Client: The target is a ribbon-helix-helix domain-containing protein from a Rhodospirillaceae bacterium, and the site is a largely helical surface mixing hydrophobic and acidic residues. The binder is a nanobody.

Target sequence: MTTLVNRNVVVDGRRTSMRLEPEMWEALEEVCRREDITVSEFCSIVDGIRGDGGLTAATRVCLLLYFRDVAQEKPRRTPRSATKILPAPASEMV

Starting nanobody: DVQLVESGGGLVQPGGSLRLSCAASESIDGLQLIAWYRQGPGEQRELVAVIFENGLTLYADSVKGRFTISRDNAKNMVYLLMSNLRPEDTAVYYCNRPIDGPWGQGTQVTVSS

Here is the predicted structure of the unmutated complex.
């Protein structure tokens, strides 16, 4: 059982909040490190493409899709130190 | 800092196709996420497509199935292939790292019979 963690984020200049599991916050922060963007930038991307779904649900889906792509590739060139944090890409999908 | 320059816009009939280009001014070794945005007449700028450094692509619902974002790291290029164009796709198109400028001049796409 994982307790949801609430954080404020800025999306397109508006402050909003998301409630995610700690593991999902860790995954979001890892995507941000790998892509050299802020949490607010990532959430703004998700907001721009999500259609009529909720931001939190769309964020979870985007995180899943991101790490599914990571899991399908051989070890990638590490752009920075981002991959040092992920112990096993496939196990994070559960 | 990498500079991004848009090109490839033009006038096209409905149902037509165009490929937009986003040229990076420097080597893209370590190139991060790149996105295409557009701004139609009297509209706010909106996200159209994004390609992540790991290769994942995501699209706004309004263009899903019609637009394809891709990139060629060897050429320092990101592309937006637009197919089955509609009058509502008329806009100035911009490529950028997400969200905060500076914005380039963009490239105009006009879809009109």
């Amino acid at each position: 059982m994982t307790t949801l963690v609430n954080r404020n984020v800025v999306v397109d200049g508006r402050r909003t909040s998301m409630r995610l599991e700690p593991e999902m916050w860790e995954a979001l922060e890892e995507v941000c490190r790998r892509e050299d963007i802020t949490v607010s930038e990532f959430c703004s991307i998700v907001d721009g493409i999500r259609g009529d779904g909720g931001l939190t649900a769309a964020t979870r889906v985007c995180l899943l899709l991101y790490f599914r792509d990571v899991a399908q590739e051989k070890p990638r060139r590490t752009p920075r130190s981002a991959t040092k944090i992920l112990p096993a890409p496939a196990s994070e999908m559960v | 800092d990498v500079q991004l320059v848009e090109s490839g816009g033009g006038l096209v009939q409905p149902g037509g196709s165009l490929r937009l280009s986003c040229a990076a001014s420097e080597s893209i070794d370590g190139l991060q996420l790149i996105a295409w945005y557009r701004q139609g007449p009297g509209e706010q700028r909106e996200l159209v497509a994004v390609i992540f450094e790991n290769g994942l692509t995501l699209y706004a619902d309004s263009v899903k199935g019609r637009f394809t974002i891709s990139r060629d790291n060897a050429k320092n290029m990101v592309y937006l292939l637009m197919s089955n164009l509609r009058p509502e796709d008329t806009a100035v198109y911009y490529c950028n790292r997400p969200i905060d400028g500076p914005w380039g001049q963009g490239t105009q796409v006009t879809v009109s019979s």

How do they meet?

Consultant: Numbering each chain sequentially, without an antibody scheme, the binder's Leu33, Leu47, Val50 and Pro98 gather around target Ile45, while its CDR2 reaches target Glu35, Phe42 and Tyr66. All structures and outcomes here come from computation, with no experimental measurement behind them. Each step modifies the working design, meaning the best so far.

Client: What happens with Phe52 to Asn and Leu58 to Met?

Consultant: The pair is predicted to be strongly deleterious. Phe52 lies against target Glu35, Phe42 and Tyr66, and Leu58 against target Ile49. The variant cannot be placed reliably, so there are no new contacts to interpret.

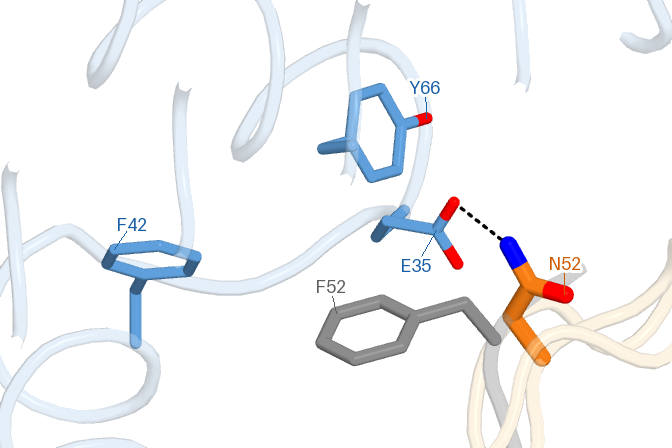
Phe52 to Asn, with the old side chain gray, the new one orange, and target Glu35, Phe42 and Tyr66 blue. In every panel, a dashed line is a polar contact in that particular model; only those that persist from model to model count as bonds in the text.

Client: And Leu56 to Trp?

Consultant: That is predicted to be highly deleterious. Leucine touches target Leu65, Tyr66 and Asp69. Tryptophan keeps these and adds target Cys62, but loses the backbone hydrogen bond to Asp69, perhaps because its bulk displaces the loop.

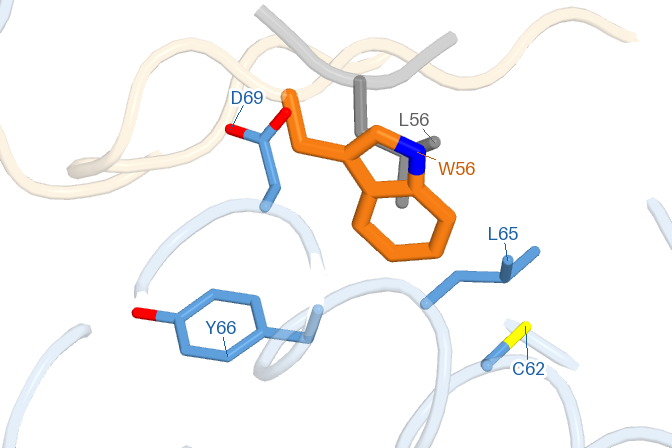
Leu56 to Trp beside target Cys62, Leu65, Tyr66 and Asp69.

Client: What about Glu53 to Ser?

Consultant: It is predicted to be beneficial, and Ser53 joins the working design. Glutamate puts a negative charge beside target Glu35. Serine keeps the backbone hydrogen bond to that residue and adds another, apparently turning repulsion into a favorable polar contact.

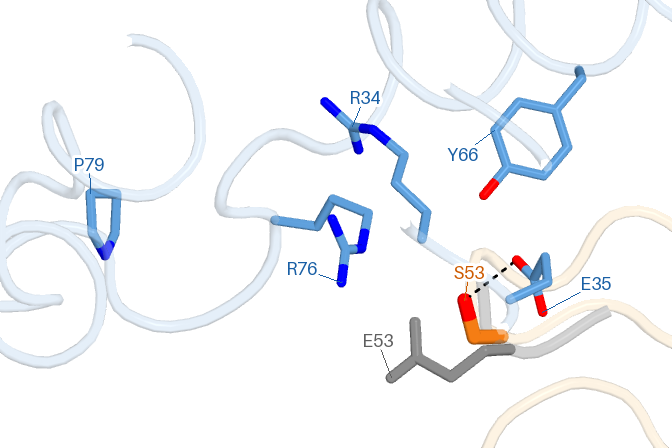
Glu53 to Ser near target Arg34, Glu35 and Tyr66.

Client: How do Asn54 to Phe and Tyr59 to Trp fare?

Consultant: Together they are predicted to be severely deleterious. Asn54 hydrogen-bonds to the backbone of target Tyr66, which a phenyl ring cannot do, and Phe54 instead rests on target Val70 and Glu73. Either residue at binder position 59 only grazes target Ile49.

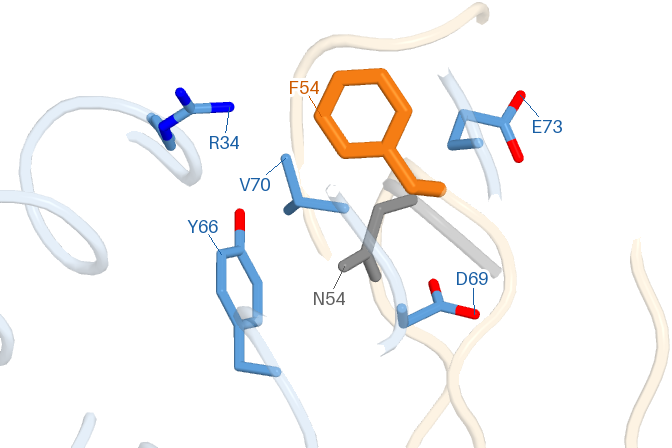
Asn54 to Phe with target Tyr66, Val70 and Glu73.

Client: Leu58 to Gln with Ile99 to Arg?

Consultant: This combination is predicted to be beneficial, so both carry forward. Gln58 stays on target Ile49 but leaves target Cys62, which binder Phe52 now reaches. Ile99 leans on target Glu41, whereas Arg99 hardly meets it. A positive charge may suit this acidic neighborhood, but the contacts do not clearly explain the gain.

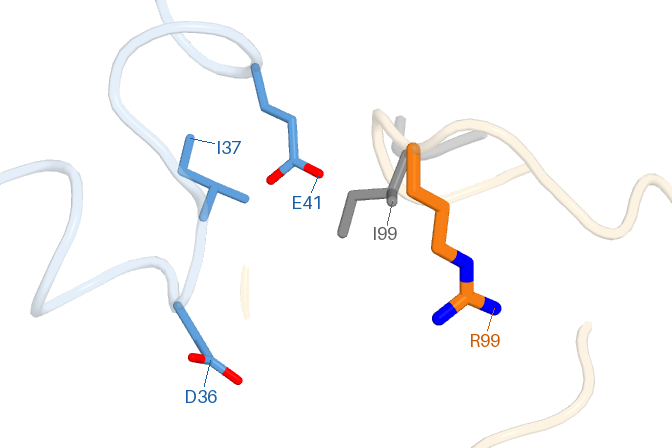
Ile99 to Arg near target Asp36, Ile37 and Glu41.

Client: What of Asn54 to Trp and Gln58 to Trp?

Consultant: They are predicted to be strongly deleterious, and the nanobody sits differently. Trp54 lies against target Leu65, Tyr66 and Asp69, without asparagine's hydrogen bond. Trp58 spreads beyond target Ile49 to Ile45 and Gly48. The earlier arrangement may lack room for both large rings.

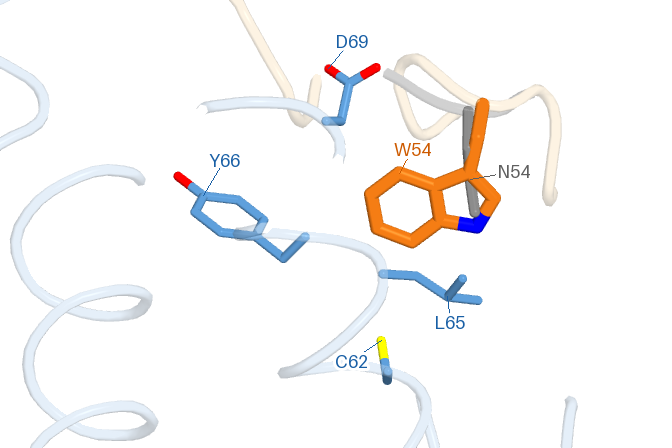
Asn54 to Trp by target Leu65, Tyr66 and Asp69, with the old binder overlaid on the new pose.

Client: And Arg99 to Tyr?

Consultant: The substitution is predicted to be deleterious. Where arginine only skims target Glu41, tyrosine contacts it and target Ser44, and hydrogen-bonds to target Asp12. Added contacts fail to help, which suggests that arginine's charge is worth more.

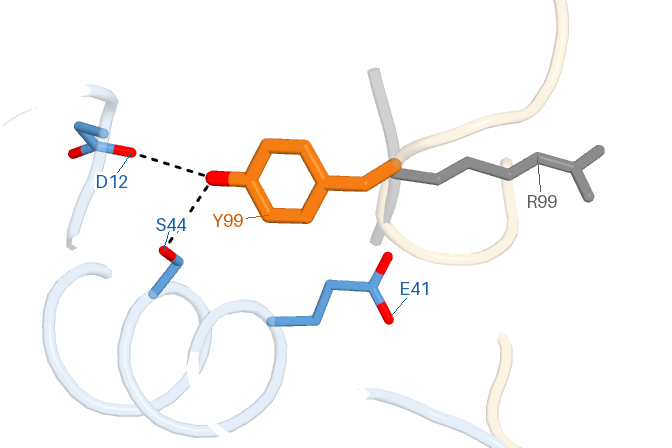
Arg99 to Tyr with target Asp12, Glu41 and Ser44.

Client: What does Pro98 to Phe do?

Consultant: Its predicted effect is highly deleterious. Proline fits against target Ile37, Glu41 and Ile45. Phenylalanine loses Ile37, and binder Phe52 loses target Cys62. Proline's compact ring restricts the backbone and may hold CDR3 in a suitable shape.

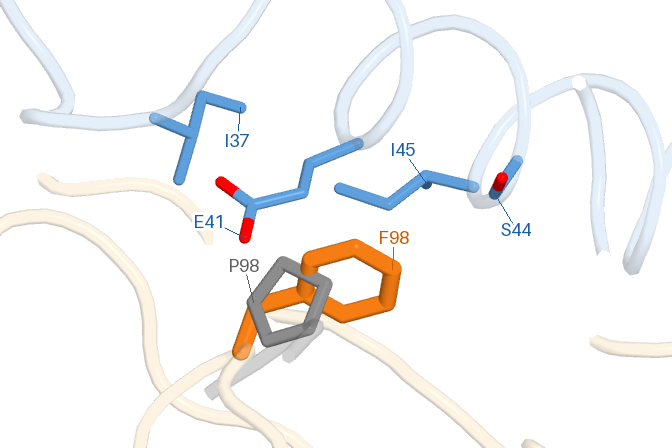
Pro98 to Phe beside target Ile37, Glu41 and Ile45.

Client: Leu56 to Tyr, together with Arg97 to His?

Consultant: This step is predicted to be severely deleterious. Tyr56 adds target Cys62 to leucine's contacts, as tryptophan does. Arg97 hydrogen-bonds to the backbones of target Glu35 and Asp36, while the shorter histidine reaches only Asp36. Either crowding or the missing bond could be responsible.

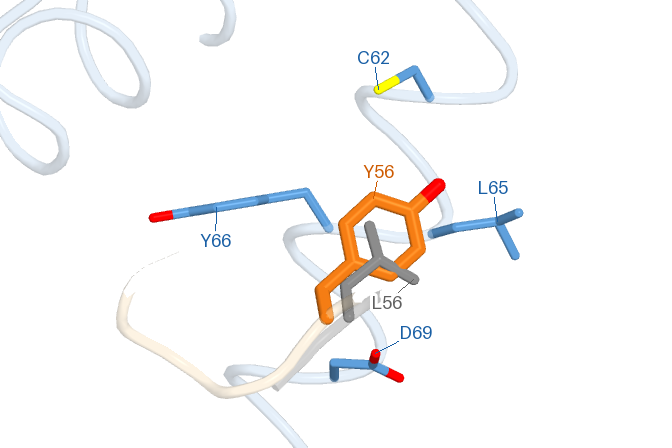
Leu56 to Tyr among target Cys62, Leu65, Tyr66 and Asp69.

Client: How about Ser53 to Gly and Gln58 to Asn?

Consultant: A strongly deleterious effect is predicted. Lacking a hydroxyl, Gly53 keeps only the backbone bond to target Glu35. Asn58 still meets target Ile49, but binder Leu56 parts from target Asp69. The lost hydrogen bond is a plausible cause, though it is not isolated.

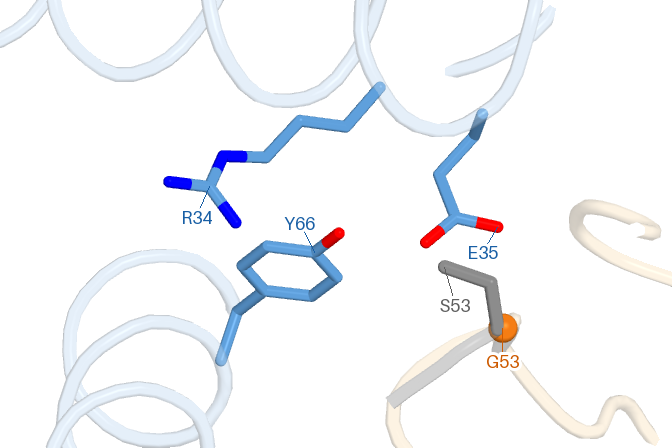
Ser53 to Gly near target Arg34, Glu35 and Tyr66.

Client: Phe52 to Tyr with Asn54 to Gly?

Consultant: These are predicted to be neutral together, leaving the working design unchanged. Tyr52 retains target Glu35, Phe42 and Tyr66, though not Cys62. Gly54 gives up asparagine's bond to target Tyr66 and just brushes target Asp69 and Glu73. That bond thus looks dispensable, so bulk or the accompanying substitutions may explain the earlier results with aromatics at binder position 54.

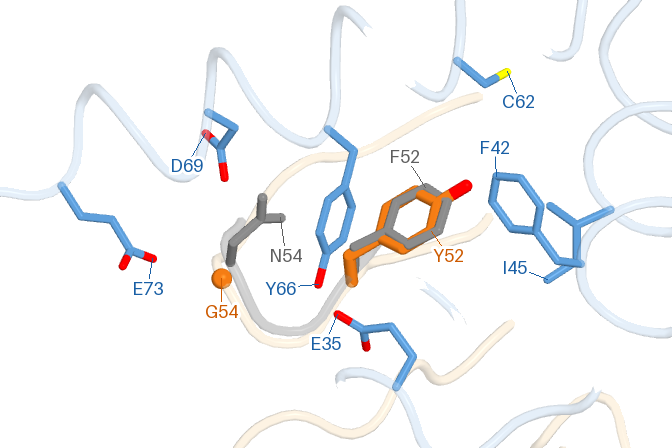
Phe52 to Tyr and Asn54 to Gly with target Glu35, Phe42, Tyr66 and Asp69.

Client: And Gln32 to Lys with Asn54 to Gly?

Consultant: The pair is predicted to be beneficial, and both enter the working design. Gln32 touches target Glu35 and Asp36, while Lys32 touches only Glu35. Gly54 again releases target Tyr66 and Val70, and binder Phe52 loses target Cys62. Lysine's charge near two acidic residues may help, although neither substitution is seen alone.

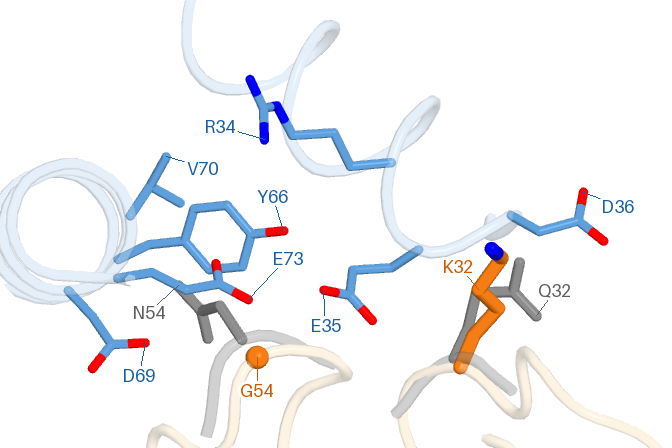
Gln32 to Lys and Asn54 to Gly with target Glu35, Asp36, Tyr66 and Val70.

Client: What follows from Phe52 to Leu and Tyr59 to Ser?

Consultant: They are predicted to be highly deleterious. Leu52 holds target Glu35 and Tyr66 but falls short of Phe42. Binder position 59 remains marginal, and binder Leu47 picks up target Ile49. Losing the ring at 52 is the likelier cause, though Tyr59 could matter within the nanobody itself.

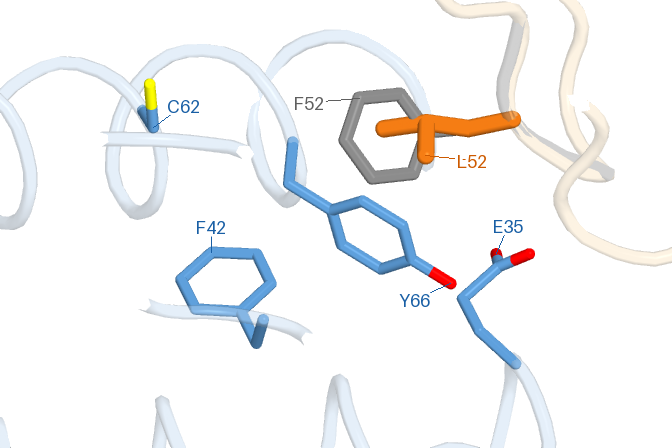
Phe52 to Leu beside target Glu35, Phe42 and Tyr66.

Client: Phe52 to His by itself?

Consultant: Histidine is predicted to be strongly deleterious. It too keeps target Glu35 and Tyr66 while losing Phe42. A smaller, more polar ring seems a poor match for this aromatic pocket.

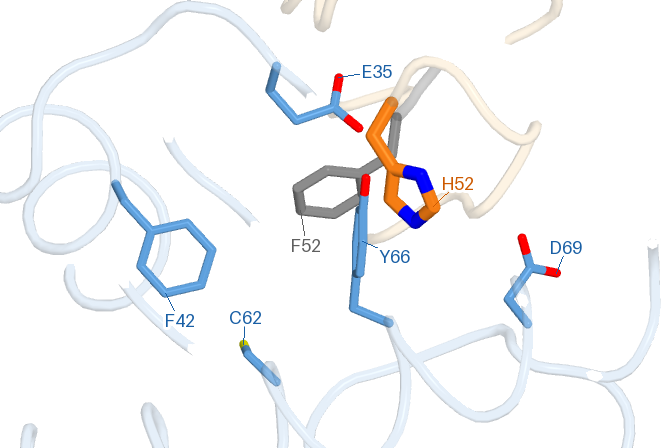
Phe52 to His facing target Glu35, Phe42 and Tyr66.

Client: And Phe52 to Trp?

Consultant: That is predicted to be neutral, so Phe52 stays. Tryptophan preserves all three contacts and adds target Val31 and Ile45, while binder Leu33 gains target Ile37. The pocket appears to accept a larger ring without rewarding it.

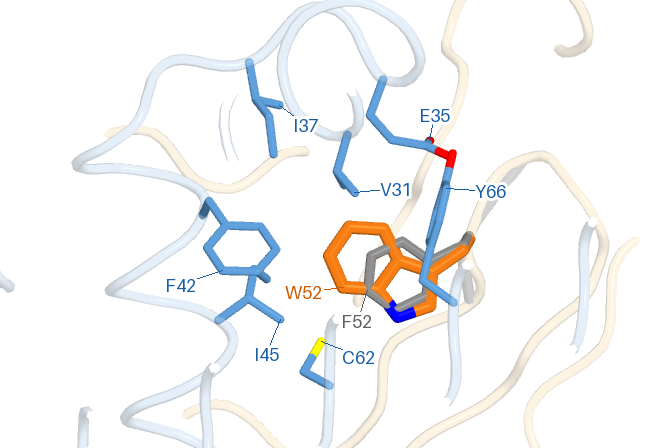
Phe52 to Trp among target Val31, Glu35, Phe42, Ile45 and Tyr66.

Client: What about Phe52 to Gln with Pro98 to Gly?

Consultant: The predicted outcome is deleterious. Gln52 retains only target Tyr66, which binder Leu56 loses, and Gly98 trades proline's packing for faint contact with target Glu41. Meanwhile binder Lys32 hydrogen-bonds to the backbone of target Arg34, and binder Leu47 meets target Ile49. It is unclear from the contacts why this costs less than His52 alone.

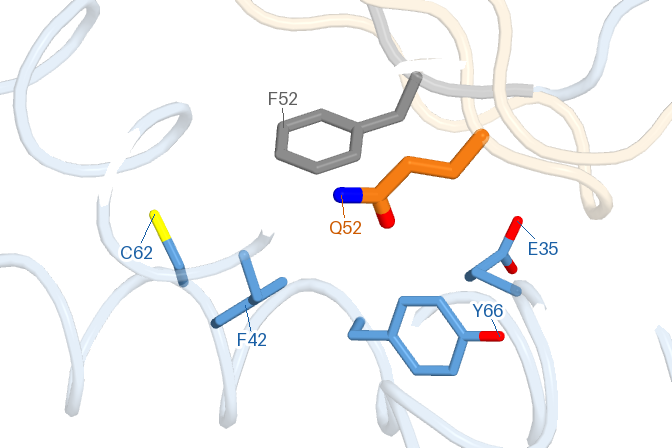
Phe52 to Gln near target Glu35, Phe42 and Tyr66.

Client: Leu33 to Tyr and Tyr59 to Leu?

Consultant: This step is predicted to be deleterious. Tyr33 keeps the backbone bond to target Glu35 and contact with Ile45, adding target Ile37 and a hydrogen bond to Glu41. However, binder Pro98 loses Ile37, Glu41 and Ile45, so tyrosine seems to displace its own neighbor. Leu59, like Tyr59, scarcely reaches target Ile49.

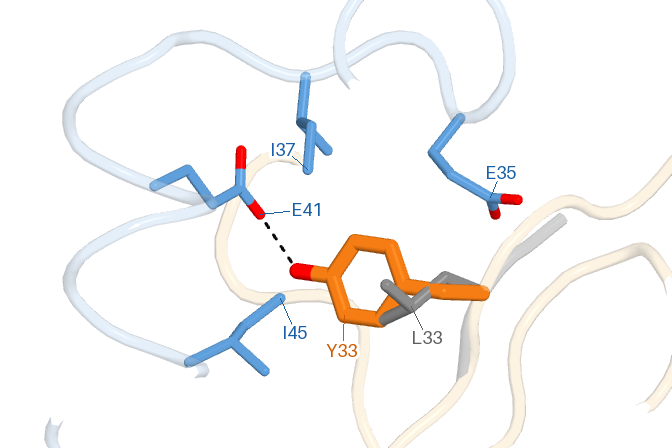
Leu33 to Tyr by target Glu35, Ile37, Glu41 and Ile45, with the old binder overlaid on the new pose.

Client: How do Tyr59 to Met and Arg97 to Tyr turn out?

Consultant: Jointly, they are predicted to be deleterious. Tyr97 forfeits both of arginine's bonds to the target backbone and only grazes target Asp36, while binder Pro98 loses target Glu41. Met59 stays peripheral, so the lost bonds are the more plausible explanation.

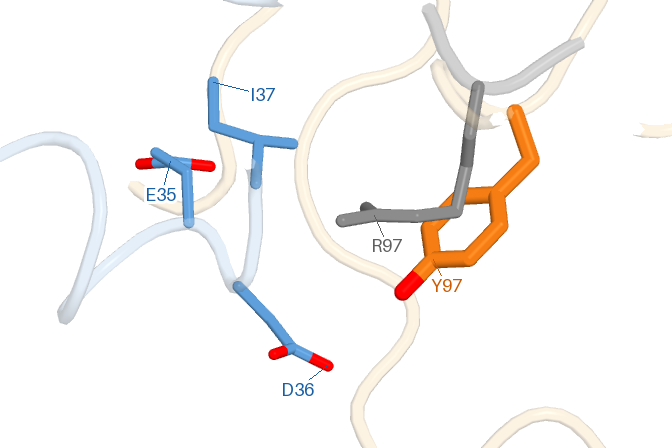
Arg97 to Tyr beside target Glu35, Asp36 and Ile37.

Client: And Phe52 to Tyr alone?

Consultant: It is predicted to be neutral and is not kept. Both rings contact target Glu35, Phe42 and Tyr66. Since tyrosine is also neutral when paired with Asn54 to Gly, this hints that Lys32 matters more than Gly54 in their shared gain.

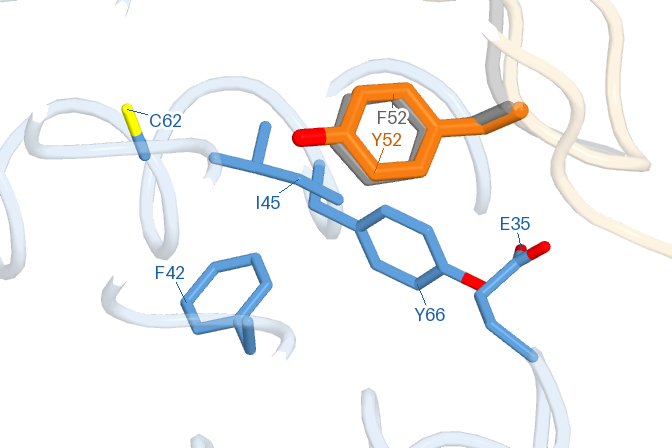
Phe52 to Tyr with target Glu35, Phe42 and Tyr66.

Client: Which design is best overall?

Consultant: The one carrying Gln32 to Lys, Glu53 to Ser, Asn54 to Gly, Leu58 to Gln and Ile99 to Arg. It is predicted to be far better than the start, with a confidently modelled interface.

Its sequence: DVQLVESGGGLVQPGGSLRLSCAASESIDGLKLIAWYRQGPGEQRELVAVIFSGGLTQYADSVKGRFTISRDNAKNMVYLLMSNLRPEDTAVYYCNRPRDGPWGQGTQVTVSS

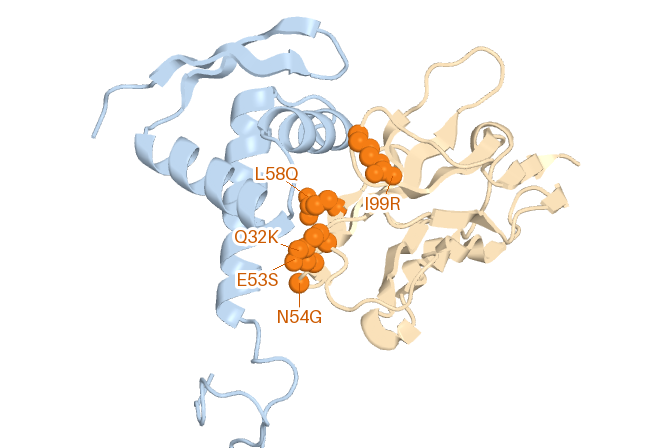
The final complex, with the target pale blue, the binder pale orange and the substituted side chains as orange spheres.

Client: So what does this target want from a binder?

Consultant: The predictions favor a large aromatic at binder position 52 that reaches target Phe42, with Phe, Tyr and Trp about equal. They favor compact hydrophobic residues alongside: Leu33 and Pro98 join the unvaried Leu47 and Val50 on target Ile45, and Leu56 covers target Leu65 and Tyr66.

Around target Glu35 and Asp36, they favor hydrogen-bond donors, namely binder Ser53 and Arg97. Positive charge appears useful at binder position 99 and probably 32, while Gly54 and Gln58 are at least tolerated.

On the binder, they argue against an acid at 53, smaller side chains at 52, and bulky rings at 56 and 98, and possibly at 33, 54 and 58, where the evidence comes from paired substitutions. Larger side chains often add contacts here without improving the predicted binding.